# A minibinder along the edge of a putative alkaline-shock protein

A glutamate, flanked by an isoleucine and a glycine, lies in the middle of this site on a putative alkaline-shock protein from the Bacillus cereus group. The binder has 66 residues. All structures and binding outcomes here are calculated, and none has been measured.

Target sequence: MEINSNHGKIEVTEDVIAQMAGNIVMSIPGIVGMVSVKRIKDGVAELLKREQYQKGIVILKNEDGIDLRLHVVMVSGMRLVDIAANVQNQVYEQMGQFGLQINQVHVCIEGIQIQG

Starting binder: MMKYFKGLFEDGYLVMAEYNEDGEPTRLFILNDKDEIIKEKEYPAGEFEDEDELLEAMEELLKELQ

The predicted pose of the binder on its target:
Amino acid sequence: MEINSNHGKIEVTEDVIAQMAGNIVMSIPGIVGMVSVKRIKDGVAELLKREQYQKGIVILKNEDGIDLRLHVVMVSGMRLVDIAANVQNQVYEQMGQFGLQINQVHVCIEGIQIQG
Amino acid sequence: MMKYFKGLFEDGYLVMAEYNEDGEPTRLFILNDKDEIIKEKEYPAGEFEDEDELLEAMEELLKELQ
Repeated sequence: MEINSNHGKIEVTEDVIAQMAGNIVMSIPGIVGMVSVKRIKDGVAELLKREQYQKGIVILKNEDGIDLRLHVVMVSGMRLVDIAANVQNQVYEQMGQFGLQINQVHVCIEGIQIQG
Repeated sequence: MMKYFKGLFEDGYLVMAEYNEDGEPTRLFILNDKDEIIKEKEYPAGEFEDEDELLEAMEELLKELQ
């Protein structure tokens, strides 16, 4: 994906896009971690390490830019809708500031960490 | 301890699918901005063949609010 700057074009790979989005997601209170989109249905969600965040992010290219789908685990005890909205807003805003044309940010919850 | 859910955040609502012990989604519900359940629907185990069918049902449930 190319972005324009006042000095020309910058080529941004999908791995960089995914890593940027993942770093933003992990900065948001209430996010436990990210999980792989290729999860096998075995009843276990394995949290991704920082170098693996791209496995929990789907990048969809369309006419107006890109859509991001983020696969996360949230903590119980915080308002889940607030966490989700914050993820969506922060990813959209911060990546847009880097010049990426973000159309939609989809937040997909894959699990809730429950405190005993 | 982690419990399996599938959630979609759309239009200010969180649409959730709760998985049973066998790893099958059997309950869909929608949370408003106060984390209150404003709509829910139960399904028999095996109702959804794949994730795409589940996601369609979740989006359909959301459309019923509008």

The binder's first strand runs along the target, with backbone hydrogen bonds from binder Met1, Lys3, Gly7 and Phe9 to target Ile114, Ile112, Ile109 and Val107, respectively. Binder Lys6 forms a salt bridge with the central glutamate, Glu110, while binder Leu14 and Asp35 meet the target around Leu80. Every change below is to the binder, and each variant is built on and compared with the current lead, the best design up to that point.

## The first strand

Tyr4Arg replaces a first-strand ring that rests against target Arg39, Gly43, Val44 and Ala45. The result is a large predicted gain, and this variant becomes the current lead. Arg4 only grazes target Ile40, Gly43, Glu110 and Gly111, but binder Phe5 gains a backbone hydrogen bond to Glu110, binder Met16 reaches target Ile109, and binder Glu51 no longer sits near the like-charged Glu110. A flexible, positive side chain may let the strand settle better beside the glutamate.

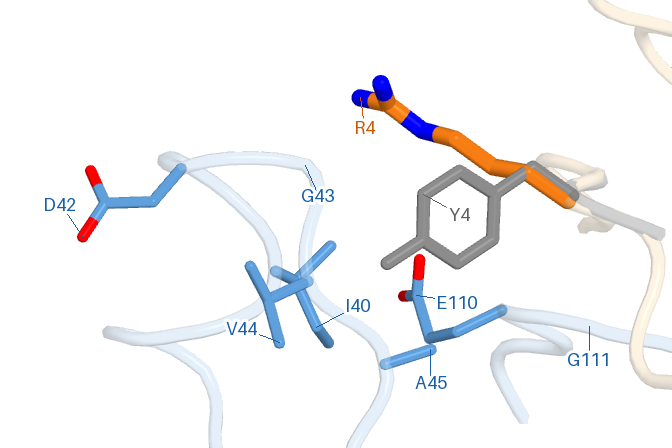
Tyr4Arg near target Ile40, Gly43, Ala45 and Glu110, with the old side chain in gray, the new one in orange and target residues in blue. Throughout, dashed lines are the polar contacts of just the one model drawn; the text goes by what most predictions agree on, which may be fewer bonds.

Met1Ser, Met2Gly, Arg4Thr and Asn20Asp come together. Met1 bonds to the backbone of target Ile114, Met2 lies against target Ala45, Leu47 and Val73, Arg4 makes its light contacts, and Asn20 has no lasting partner. Computed binding goes down sharply. Thr4 touches target Gly43, but the first two residues let go, and the backbone bonds from binder Lys3 and Phe5 vanish. The strand seems to peel away, perhaps because glycine offers no hydrophobic anchor.

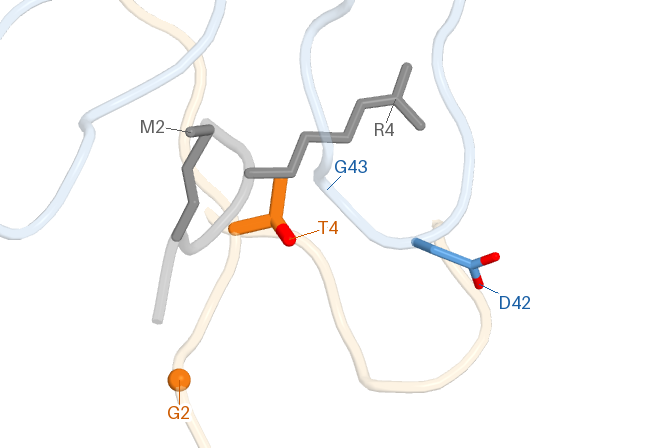
Met2Gly and Arg4Thr near target Asp42 and Gly43, with the old binder superposed on the new pose.

The next variant combines Lys3His, Phe5Met, Phe9Val and Met16Ser. Lys3 pairs with the backbone of target Ile112, Phe5 leans on that residue, Phe9 covers target Ala84, Ala85 and Gln88, and Met16 touches target Ile109. The predicted loss is large, and no reliable binding pose emerges. Removing two rings and a methionine probably strips away too much nonpolar surface.

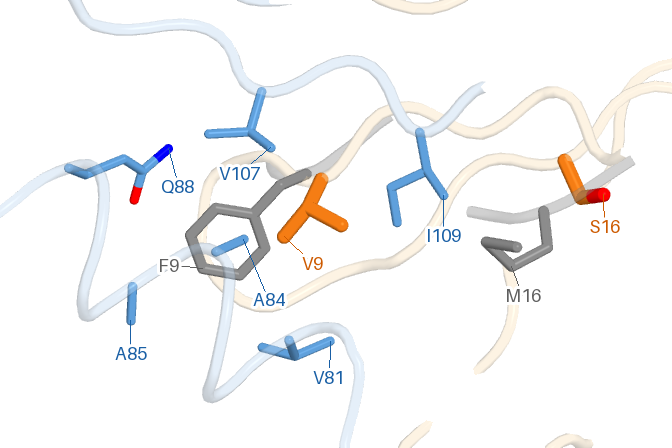
Phe9Val and Met16Ser with target Ala84, Ala85, Gln88 and Ile109.

Arg4Ile, Phe5Lys, Gly7Met and Asn32Phe alter the lightly engaged Arg4, the ring on target Ile112, the glycine bonded to target Ile109, and a loop residue brushing target Val81. The set is predicted to be very harmful, leaving the binder's placement uncertain. A side chain at position 7 may crowd the paired backbones, and lysine is a poor match for Ile112, but these effects cannot be separated.

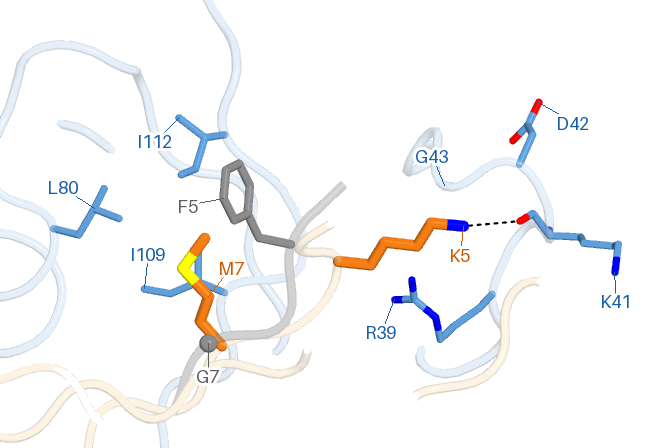
Gly7Met and Phe5Lys among target Leu80, Ile109 and Ile112.

Met2Phe, Arg4Tyr, Phe5Arg and Glu59Lys change the residue on target Leu47 and Val73, the arginine near target Gly43, the ring on target Ile112, and a helix residue away from the interface. They are expected to reduce affinity greatly, and the complex has no dependable pose. Restoring Tyr4 undoes the earlier predicted gain, and a charge at position 5 may further disrupt the packing.

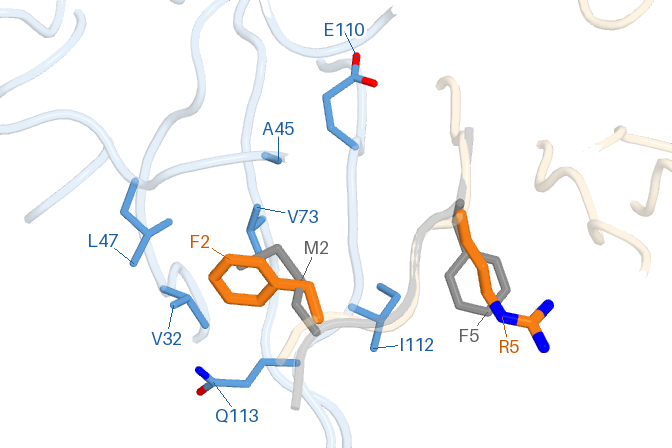
Met2Phe and Phe5Arg near target Leu47, Val73 and Ile112.

Met2Ile alone changes the side chain lying on target Ala45, Leu47 and Val73. Computed binding goes up, making this the current lead. Ile2 keeps Leu47 and Val73 and trades Ala45 for target Gly111 and Gln113, while binder Leu14 picks up target Val81. Isoleucine favors strand conformations, so it may steady this end of the binder while preserving hydrophobic contact.

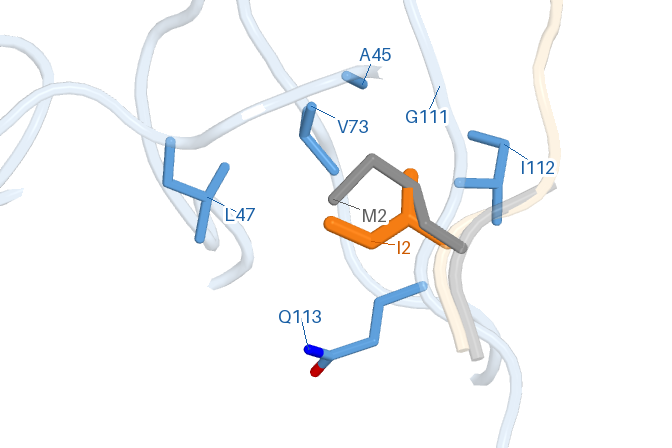
Met2Ile with target Ala45, Leu47, Val73, Gly111 and Gln113.

## Around target Leu80 and Ile109

Gly7Asn and Leu14Tyr affect the glycine paired with target Ile109 and the second-strand leucine nestled against target Leu80, Val81 and Ile109. A large predicted loss follows, with no trustworthy pose. Both replacements are bigger and more polar, and this hydrophobic patch may lack room for them.

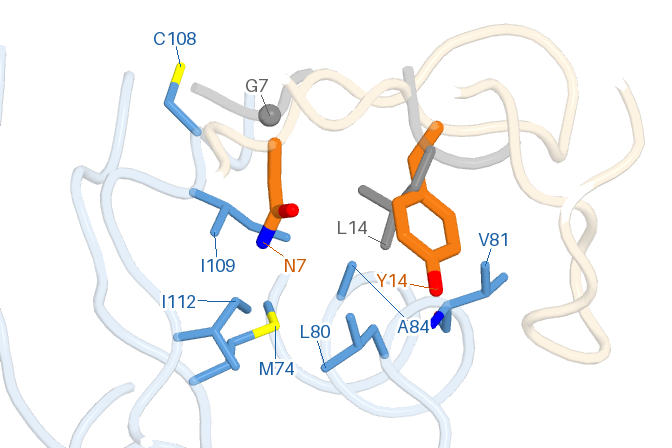
Leu14Tyr and Gly7Asn near target Leu80, Val81 and Ile109, with the variant superposed on the earlier design's pose.

Leu14Tyr appears again on that patch, now with Asp35Ile. Binder Asp35, in a loop, touches target Arg79 and Leu80 and hydrogen-bonds to the backbone of Leu80 and Val81. Computed binding falls steeply, and the binder finds no convincing position. An isoleucine side chain cannot make those hydrogen bonds, though the tyrosine could equally be responsible.

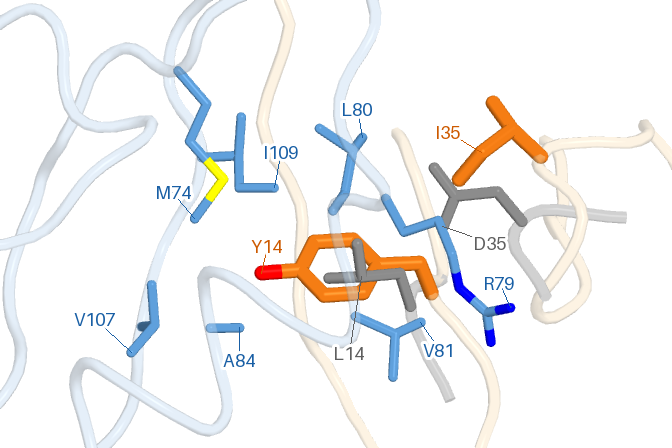
Leu14Tyr and Asp35Ile beside target Arg79, Leu80 and Val81.

Phe5Val shrinks the side chain on target Ile112, while Leu31Glu charges a third-strand residue that skims target Leu80 and Val81. The pair is predicted to be harmful. Val5 keeps the backbone bond to target Glu110 and touches Gly111 and Ile112, and binder Glu10 gains a hydrogen bond to target His106. However, Glu31 makes no lasting contact, Asp35 loses Leu80, and Met16 loses Ile109. The loosening around Leu80 plausibly outweighs the additions.

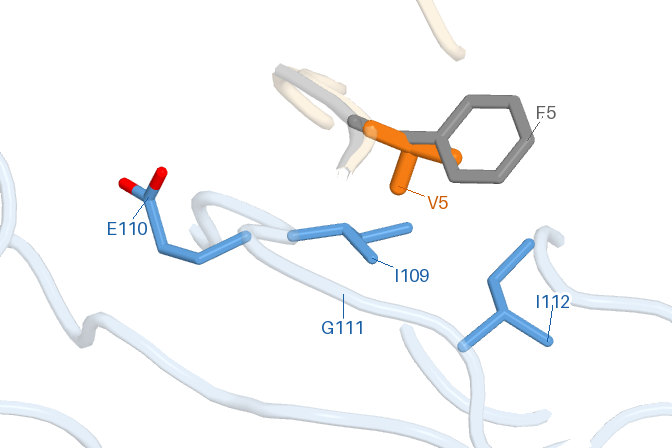
Phe5Val with target Glu110, Gly111 and Ile112.

## The strand's ends and neighboring loops

Met1Trp puts a large ring on the terminal residue, whose contact is a backbone bond to target Ile114. Computed binding is essentially unchanged, and the current lead stays. Trp1 keeps the bond and also rests on Ile114, but extra packing at a probably mobile chain end seems to count for little.

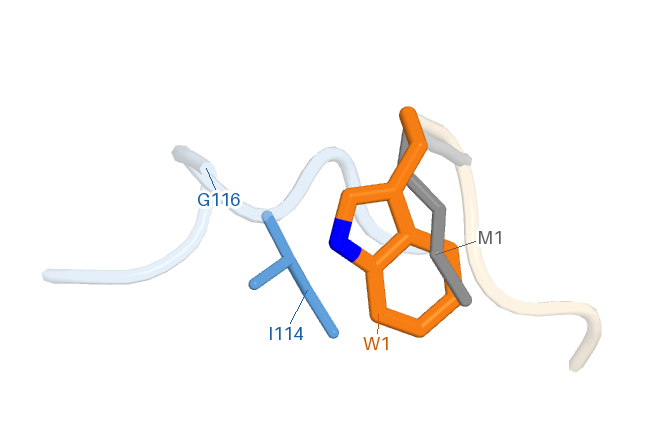
Met1Trp beside target Ile114 and Gly116.

Arg4Gln, Phe9Gln, Gly12Glu and Asn32Arg are tested together. In the current lead, Arg4 hydrogen-bonds to the backbone of target Ile40 and touches Gly43, Phe9 covers target Ala84, Ala85 and Gln88, and Gly12 and Asn32 graze target Val81. This variant is expected to reduce affinity severely and yields no credible pose. Polar glutamine is probably a poor substitute for a ring on the alanine-rich helix face, although the other changes may contribute.

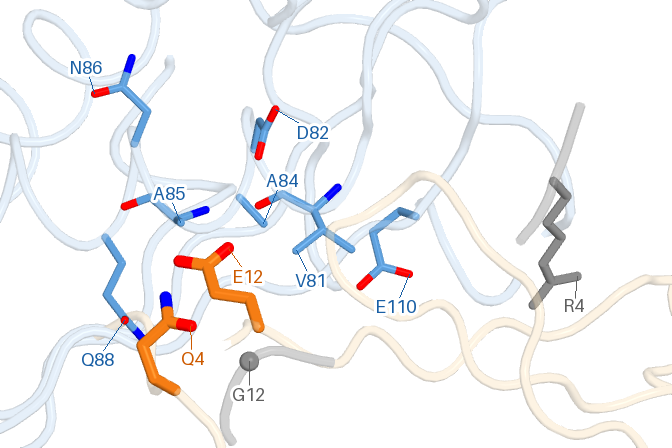
Arg4Gln and Gly12Glu with target Val81, Asp82, Ala85 and Glu110, the variant superposed on the earlier design's pose.

## Target Ile112, Glu110 and the Arg79 loop

Lys3Glu, Phe5Tyr, Met16Ile and Asp35Asn involve both residues contacting target Ile112, the methionine on target Ile109, and the aspartate holding target Arg79 through Val81. They bring a large predicted loss. Glu3 adds contact with target Ile114, and Tyr5 reaches Leu80, Ile109 and Gly111. Yet binder Ile16 and Leu14 both lose Ile109, and Asn35 merely brushes Val81 without the aspartate's hydrogen bonds. Added contacts along the strand apparently cannot make up for these.

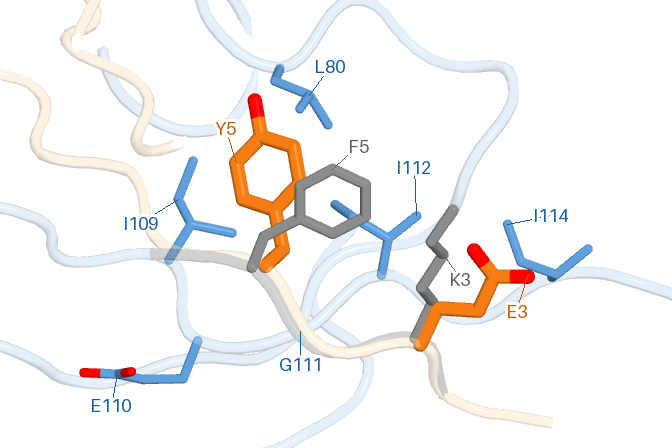
Phe5Tyr and Lys3Glu with target Leu80, Ile109, Ile112 and Ile114.

Phe5Tyr returns with Leu8Ile, Asp50Ser and Leu62Phe. Phe5 bonds to target Glu110 and leans on Ile112, Leu8 grazes target Val107 and Cys108, and the other two have no stable target contact. This combination is predicted to be helpful and becomes the current lead. Tyr5 keeps the phenylalanine's contacts, Ile8 grazes only Val107, and Ser50 and Phe62 stay off the interface. The contacts do not explain the improvement, but tyrosine is evidently tolerated at position 5.

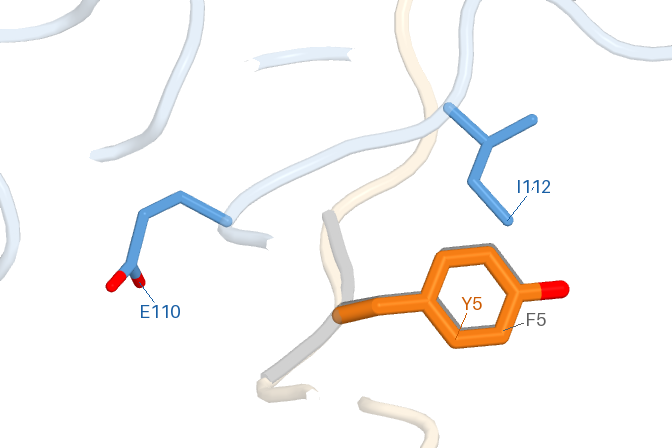
Phe5Tyr beside target Glu110 and Ile112.

Lys6Gly and Asp35Ile replace the lysine salt-bridged to target Glu110 and the aspartate bonded to the backbone of target Leu80 and Val81. Computed binding drops heavily, with no well-defined pose. Neither new side chain can supply the old polar interaction, and glycine may also loosen the strand.

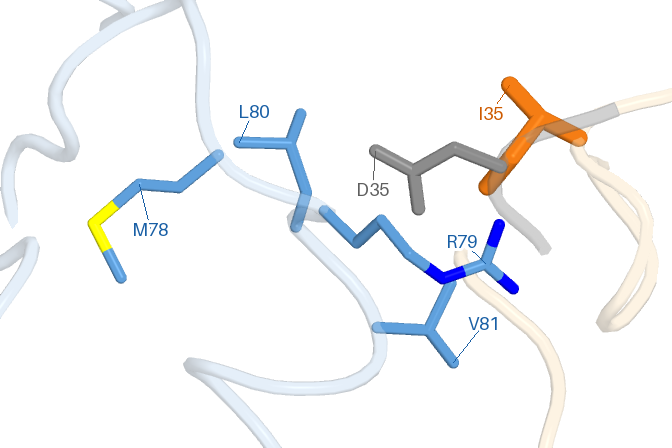
Asp35Ile near target Met78, Arg79, Leu80 and Val81.

## Target Ile40 and the binder's N-terminus

Arg4Ser shortens the residue that hydrogen-bonds to the backbone of target Ile40. The outcome is a predicted loss. Ser4 touches target Gly43 and bonds to its backbone instead, while binder Met16 loses target Ile109. Since this change stands alone, it suggests that arginine offers more than relief from tyrosine's bulk, perhaps through its reach or charge.

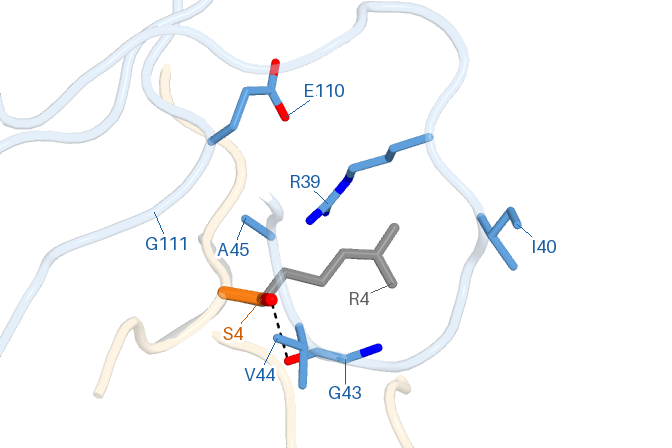
Arg4Ser with target Ile40, Gly43 and Glu110.

Ile2Val, Arg4Lys, Met16Leu and Asp35Asn are conservative changes to residues contacting target Leu47 and Val73, Ile40, Ile109, and Arg79 through Val81, respectively. Together they are expected to reduce affinity. Leu16 holds Ile109, but Val2 no longer reaches Leu47, Lys4 touches Gly43 without bonding to Ile40, and Asn35 retains only Arg79. Several small deficits may add up, despite new packing by binder Lys3 and Leu31.

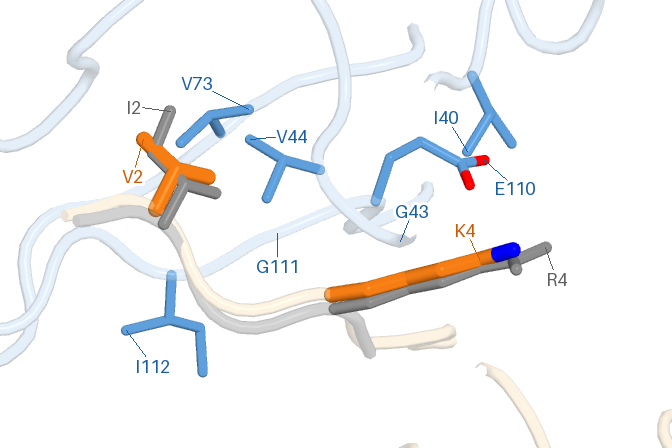
Ile2Val and Arg4Lys near target Ile40, Gly43, Val73 and Gly111.

Met1Ser and Gly23Asn change the terminal residue paired with target Ile114 and a loop glycine with no regular target contact. Computed binding goes up, and the variant becomes the current lead. Ser1 keeps the backbone bond, and Asn23 lightly touches target Asp42 and Gly43. Either change could be responsible. Because Ser1 holds on here, the earlier detachment of this end probably came from the changes accompanying it.

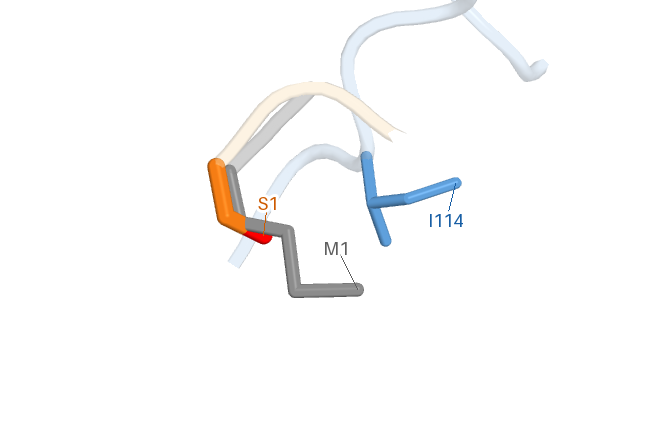
Met1Ser beside target Ile114.

## The center of the interface

Lys6Arg, Gly7Glu, Leu14Gln and Asp33Gly alter the salt-bridge partner of target Glu110, the glycine paired with target Ile109, the leucine on target Leu80, Val81 and Ile109, and a loop residue grazing target Arg79, Val81 and Asp82. The predicted loss is large, and the pose is unresolved. Arginine preserves the charge, so the likelier cause is placing glutamate and glutamine against a hydrophobic patch.

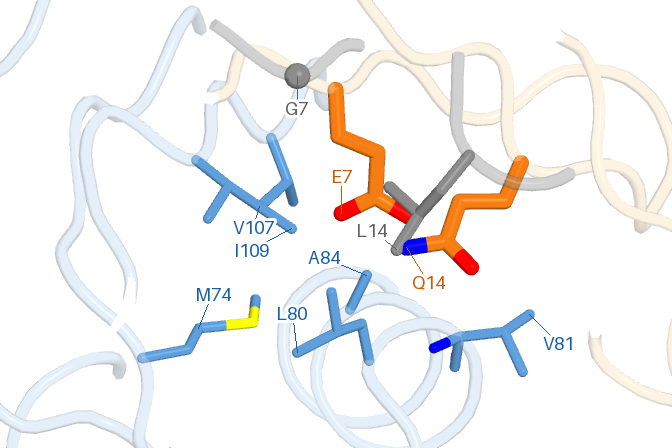
Leu14Gln and Gly7Glu near target Leu80, Val81, Val107 and Ile109.

## What the target wants

The best design overall carries Met1Ser, Met2Ile, Tyr4Arg, Phe5Tyr, Leu8Ile, Gly23Asn, Asp50Ser and Leu62Phe. It is predicted to bind far better than the starting binder, with a confidently modelled interface.

Final binder: SIKRYKGIFEDGYLVMAEYNEDNEPTRLFILNDKDEIIKEKEYPAGEFESEDELLEAMEELFKELQ

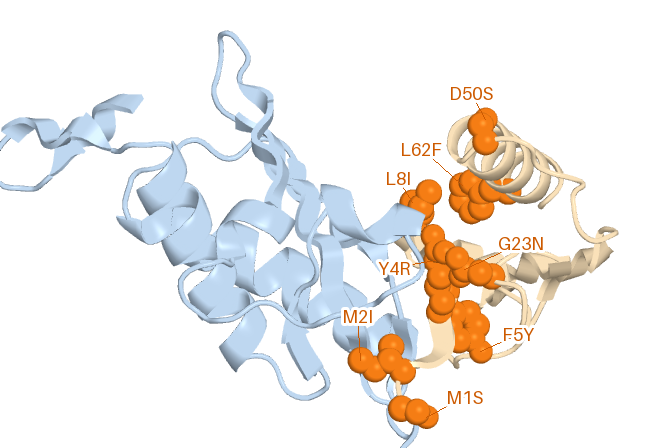
The whole final complex, with the target in pale blue, the binder in pale orange and side chains that differ from the start as orange spheres.

The predictions favor a binder strand whose positions 1, 3, 5, 7 and 9 pair with the target backbone from Ile114 to Val107. The clearest side-chain preferences, each supported by a single change, are isoleucine at position 2, against target Leu47 and Val73, and arginine at position 4, reaching target Ile40. Position 1 tolerates small or large side chains.

Other preferences are less certain because they come from combined changes. The favored designs have an aromatic ring at position 5 on target Ile112, lysine at 6 beside Glu110, glycine at 7, and phenylalanine at 9 on Ala84, Ala85 and Gln88. Binder Leu14 and Met16 provide hydrophobic cover for target Ile109, and binder Asp35 bonds to the backbone of target Leu80 and Val81.

The predictions argue against tyrosine or serine at position 4, charge at 5, any side chain at 7, smaller or polar residues at 9, bulky or polar residues at 14, and replacing Asp35, even with asparagine.